A nanobody against a ketosteroid isomerase-like protein

The target was a ketosteroid isomerase-like protein from Pseudomonadota, possibly one domain of a longer chain. The site considered here was a largely helical surface with adjoining loops, mixing nonpolar side chains with several charged ones. Every structure and binding effect below, however plausible, was a prediction and not a measurement.

Target sequence: MSINRDTVASFYAALAAGDAGAALGTMAEDINWVGMDGWPYRATGRGPEAVAEGILAPMMADWEHLTVTPASILDAGDVVVATGRYGGVHRSTGKTLDVAFAHLWEVNDGKLAGFRQFTDTLLVDRAMR

Starting nanobody sequence: EVQLQESGGGLVQAGGSLRLSCAASGSNFSKKWMGWYRQAPGKQREVVAVITSSGYAAYVDSVKGRFTISRDNAKNTVYLQMNSLKPEDTAVYYCNVMLLFSGREGEWGKGTLVTVSS

Residues were numbered sequentially along each chain, not by an antibody convention. Substitutions were always in the nanobody, and each mutant was built on the working design, meaning the best one so far. At first this was the starting nanobody, which the modelling could not place on the target with confidence.

Mutant 1. F101L exchanged an aromatic ring in CDR3 for a smaller aliphatic side chain. With no reliable pose, F101 had no known partners. Were the binder to take on F101L, the predicted result would be little change in binding. The mutant could not be placed either, so the tie said little about what this position needed. F101 was kept.

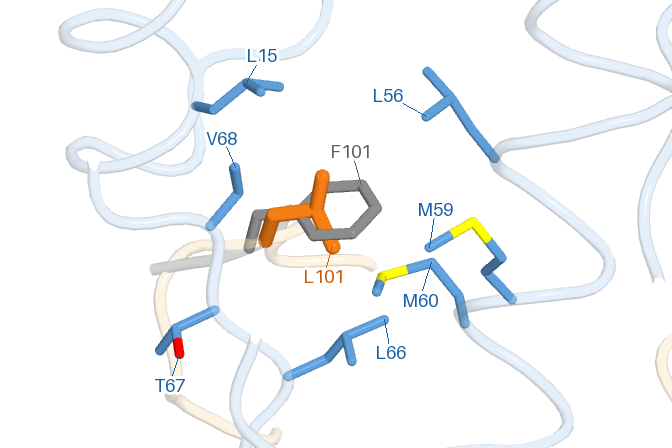
F101L near target L15, M59, M60 and L66, with the old side chain in gray, the new one in orange and the target's residues in blue. Here and below, any dashes link polar atoms that lie close in one sampled model; only those that persist from model to model count as bonds in the text.

Mutant 2. M98L, L100W and G103F altered three CDR3 residues, none with assignable contacts, and added two large rings. Under these substitutions, the interface was predicted to become weaker. No dependable pose emerged, so the extra hydrophobic bulk could not be tied to any particular clash. All three were dropped.

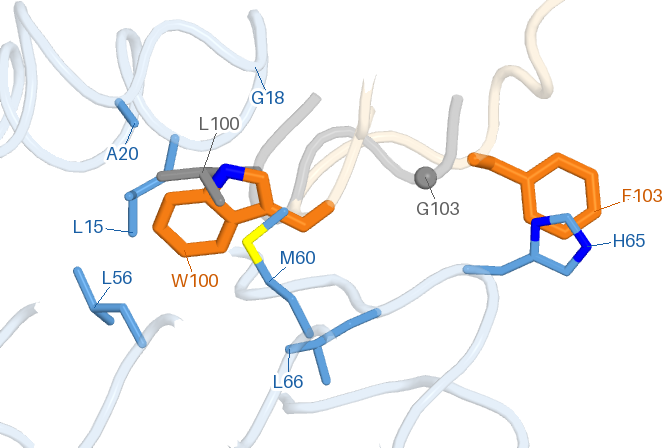
L100W and G103F, shown with target G18, A20, L56 and M60.

Mutant 3. Y56N in CDR2, with S102N and G103S in CDR3, put small polar side chains at three positions whose partners were unknown. The mutant was compared with the working design, and its predicted binding was judged worse. Its placement remained uncertain, leaving no contacts to explain the decline, and it was set aside.

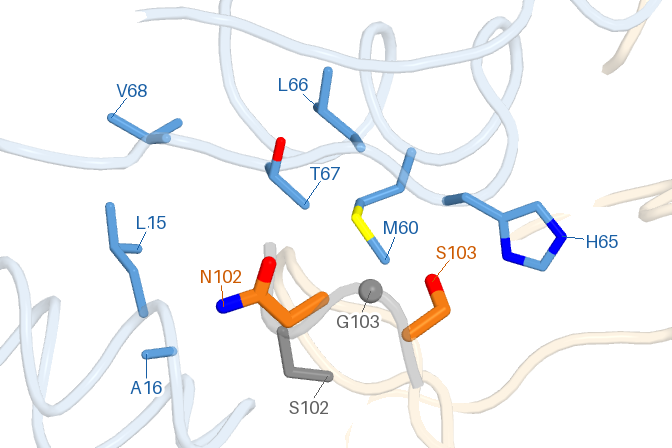
S102N and G103S, shown with target L15, A16, H65 and L66.

Mutant 4. L100Y, F101L and S102R rewrote three consecutive CDR3 residues, again without known contacts. The combination appeared detrimental to predicted binding and gave no trustworthy pose. F101L alone had been neutral, which cast suspicion on the other two substitutions or on their interplay with it. None was retained.

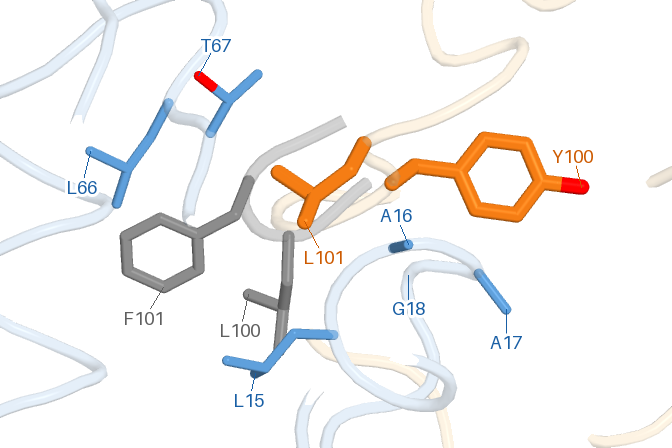
F101L and L100Y near target L15, A16, G18 and L66, with the old binder laid onto the new pose.

Mutant 5. S102D placed a negative charge in CDR3, where the serine had no established partner. Modelled in complex with the target, this mutant was seemingly a weaker binder. A carboxylate is costly to remove from water without a polar partner, but the pose was too uncertain to test that explanation. The working design stood.

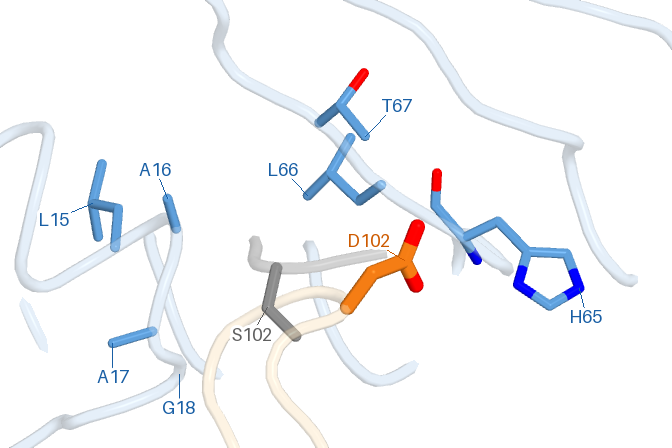
S102D, shown with target A16, A17, G18 and H65.

Mutant 6. F101K replaced the CDR3 phenylalanine, still without defined contacts, with a flexible, positively charged side chain. The predicted outcome was a setback, and the mutant found no convincing pose. Since leucine had been tolerated and lysine was not, position 101 perhaps preferred nonpolar chemistry. F101 stayed.

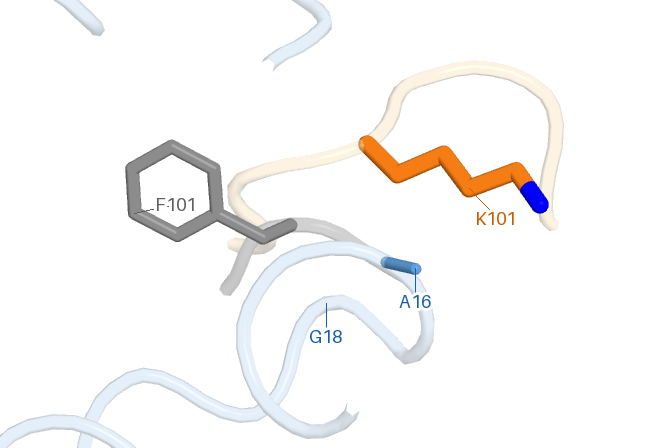
F101K near target A16 and G18, with the old binder laid onto the new pose.

Mutant 7. S102H, G103I and R104E changed three adjacent CDR3 residues that had no assignable partners. Together, they were predicted to bring a large improvement in binding. The nanobody now took up a confident pose, in which H102 hydrogen-bonded to the backbone of target A16 and rested against target A16 and G18. Histidine offers both a polar group and a flat ring, which plausibly suited a patch of small residues with accessible backbone. I103 and E104 made no consistent contact with the target, though they could have influenced the shape of the loop. The credit could not be divided, and all three entered the working design.

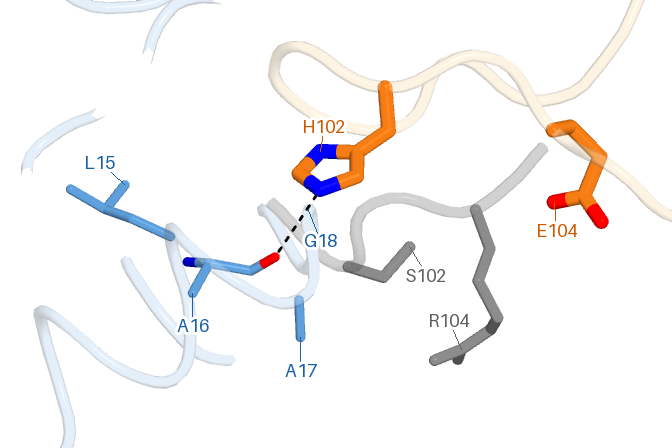
S102H and R104E near target L15, A16, A17 and G18, with the old binder laid onto the new pose.

Mutant 8. Y59R in CDR2 was combined with L99F and F101Y in CDR3. Binder Y59 had only grazed target A61, L99 had lain against target G18, and F101 had sat among target M59, M60 and L66. Under these substitutions, the computed interface became much weaker, and the pose was no longer reliable. A larger ring at 99 or a hydroxyl at 101 might have disturbed the nonpolar packing, but neither could be separated from the arginine. The mutant was discarded.

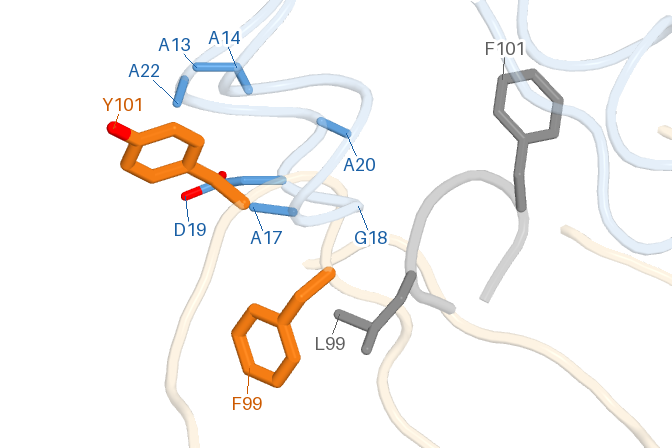
F101Y and L99F, shown with target A17, G18, D19 and A20.

Mutant 9. S54R in CDR2 came with L99P and L100F in CDR3. Binder S54 had hydrogen-bonded to target E49, and L99 had touched target G18. L100 had formed a backbone-to-backbone hydrogen bond with that glycine while packing against target G18, A20, L56 and M60. Against the working design, predicted binding was judged far worse, and no secure placement survived. Proline restricts the backbone and may have distorted the neighbouring hydrogen bond, although either of the larger side chains could also have been responsible. None was carried forward.

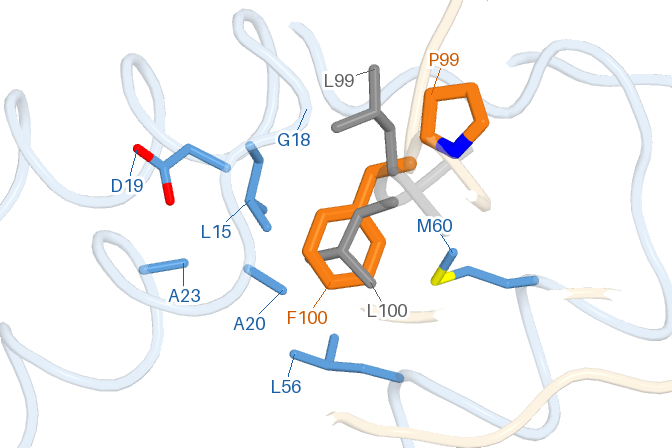
L100F and L99P, shown with target G18, A20, L56 and M60.

Mutant 10. Y56G removed a CDR2 side chain. The tyrosine had hydrogen-bonded to the backbone of target E53 and leaned on target E53 and A57. The substitution appeared beneficial to predicted binding. G56 only brushed target E53, while binder V50 gained contact with target A57 and binder D61 lost its packing against target S92. The contacts did not readily explain the gain, though shedding the ring may have let CDR2 settle differently against the helix. G56 joined the working design.

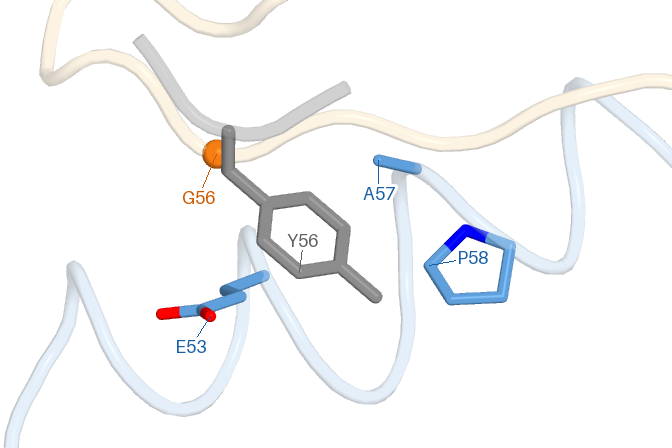
Y56G, shown with target E53, A57 and P58.

Mutant 11. A58S in CDR2 was made alongside L99K and H102S in CDR3. Binder A58 had packed against target A57 and P58, and L99 by now only skimmed target G18 and M60. H102 had held its hydrogen bond to the backbone of target A16 and its contact with target G18. In the model, this mutant was seemingly a far weaker binder, with no dependable pose. Two nonpolar residues had become polar and the histidine ring was gone, so several causes were possible. The working design was unchanged.

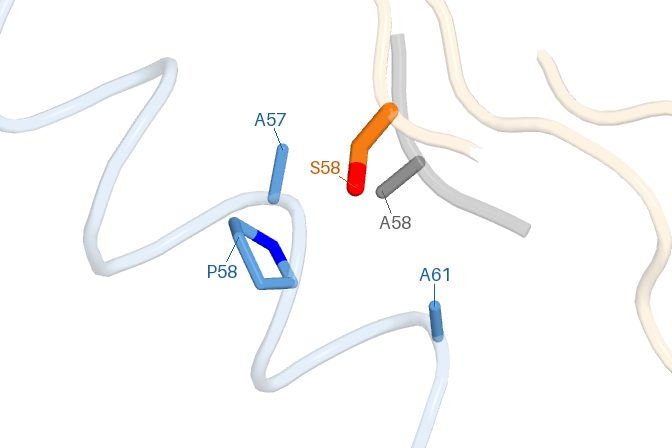
A58S, shown with target A57, P58 and A61.

Mutant 12. F101Y, this time alone, added a hydroxyl to the CDR3 ring that lay among target M59, M60 and L66. The predicted outcome was a major setback. Y101 touched target L15, L66 and V68 but neither methionine. Binder L100 also lost target L56, and binder V50 lost target A57. The hydroxyl probably fitted poorly in this greasy pocket, displacing the ring and loosening other contacts. That reading agreed with the earlier dislike of lysine and tolerance of leucine, although those mutants had lacked reliable poses. F101 was retained.

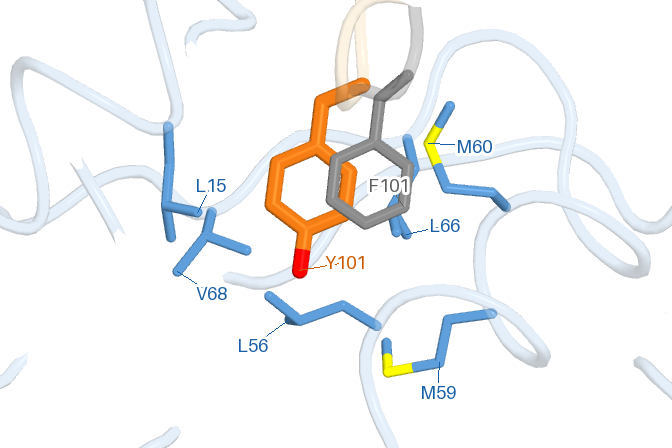
F101Y, shown with target L15, M59, M60, L66 and V68.

Mutant 13. H102S restored the original CDR3 serine while leaving I103 and E104 in place. The histidine had bonded to the backbone of target A16 and packed against target G18. The predicted result of this reversion was a large loss of binding. S102 made only glancing contact with target L15 through G18, and the hydrogen bond was gone. Binder V50 and F101 picked up contacts, while binder D61 lost both its hydrogen bond to target S92 and its unfavorable closeness to target D62. Serine was probably too short to anchor the loop. This isolated H102 as an important part of mutant 7, without showing that it sufficed alone, and it was kept.

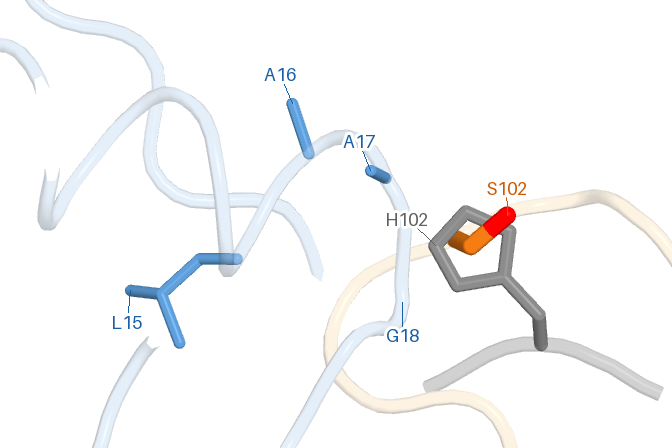
H102S, shown with target L15, A16, A17 and G18.

Mutant 14. M98I put a branched side chain in place of a flexible CDR3 methionine that had packed against target M60. Under M98I, the interface was predicted to become stronger. I98 kept the same partner. Binder W33 gained contact with target L24 and binder D61 again packed against target S92, while binder V50 lost target A57. The stiffer isoleucine may have steadied the base of the loop while preserving nonpolar contact. Leucine had been tried here only in a triple mutant without a reliable pose, so it offered no fair comparison. I98 was adopted.

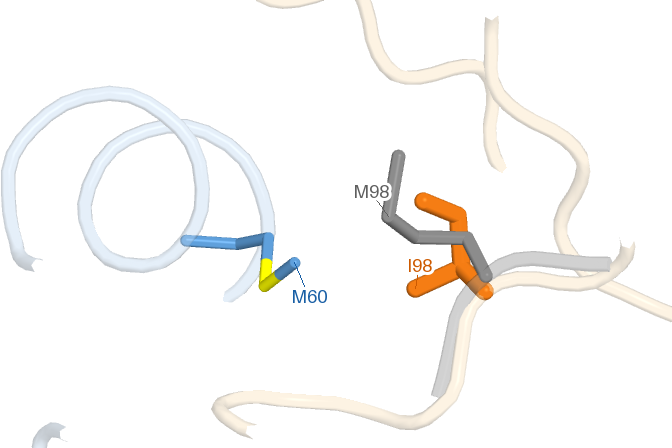
M98I, shown with target M60.

Mutant 15. A58D introduced a carboxylate in CDR2, where the alanine's methyl group had rested on target A57 and P58. Compared with the working design, predicted binding was judged far worse, and the nanobody could no longer be placed confidently. Those two target side chains offer nothing to compensate a charge, so the aspartate was probably too polar, too large or both. A58 was kept.

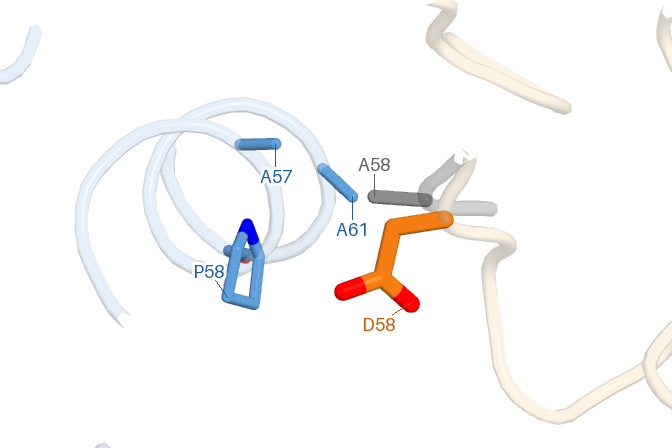
A58D, shown with target A57, P58 and A61.

The best design overall was mutant 14, carrying Y56G, M98I, S102H, G103I and R104E. It had a confident modelled interface and was predicted to bind far better than the starting nanobody.

Final nanobody sequence: EVQLQESGGGLVQAGGSLRLSCAASGSNFSKKWMGWYRQAPGKQREVVAVITSSGGAAYVDSVKGRFTISRDNAKNTVYLQMNSLKPEDTAVYYCNVILLFHIEEGEWGKGTLVTVSS

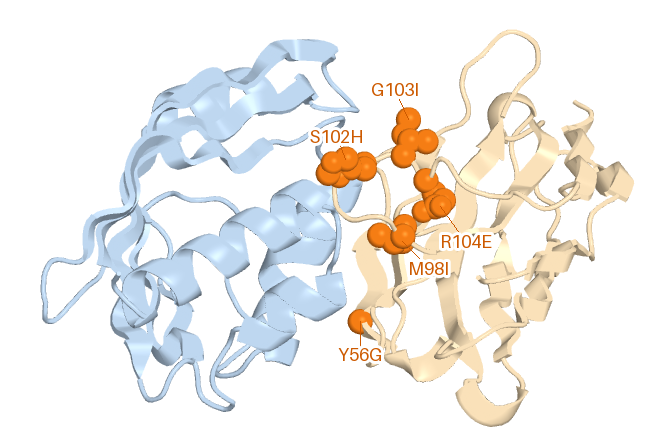
The whole final complex, with the target in pale blue, the binder in pale orange and the side chains that differ from the start as orange spheres.

For this target, the predictions favored a nonpolar CDR3 surface secured by hydrogen bonds to the target's backbone. Binder I98, L100 and F101 converged on target M60, with F101 also reaching target L56, M59 and L66. L99 lay against target G18, L100 bonded backbone to backbone with that glycine, and H102 bonded to the backbone of target A16. Single substitutions supported isoleucine over methionine at 98, a ring without a hydroxyl at 101, and histidine over serine at 102. The leucines at 99 and 100 were changed only in combinations, so their individual needs remained unsettled.

Outside CDR3, the predictions favored glycine over tyrosine at binder position 56 and a small, nonpolar residue at 58, facing target A57 and P58. Binder W33 in CDR1 covered target A20, L24, A52, L56 and A57, but was never varied. Nor was framework D61, which hydrogen-bonded to target S92 while sitting near the like charge of target D62. The changes the predictions most clearly advised against were a hydroxyl or charge at 101, a return to serine at 102, and a carboxylate at 58.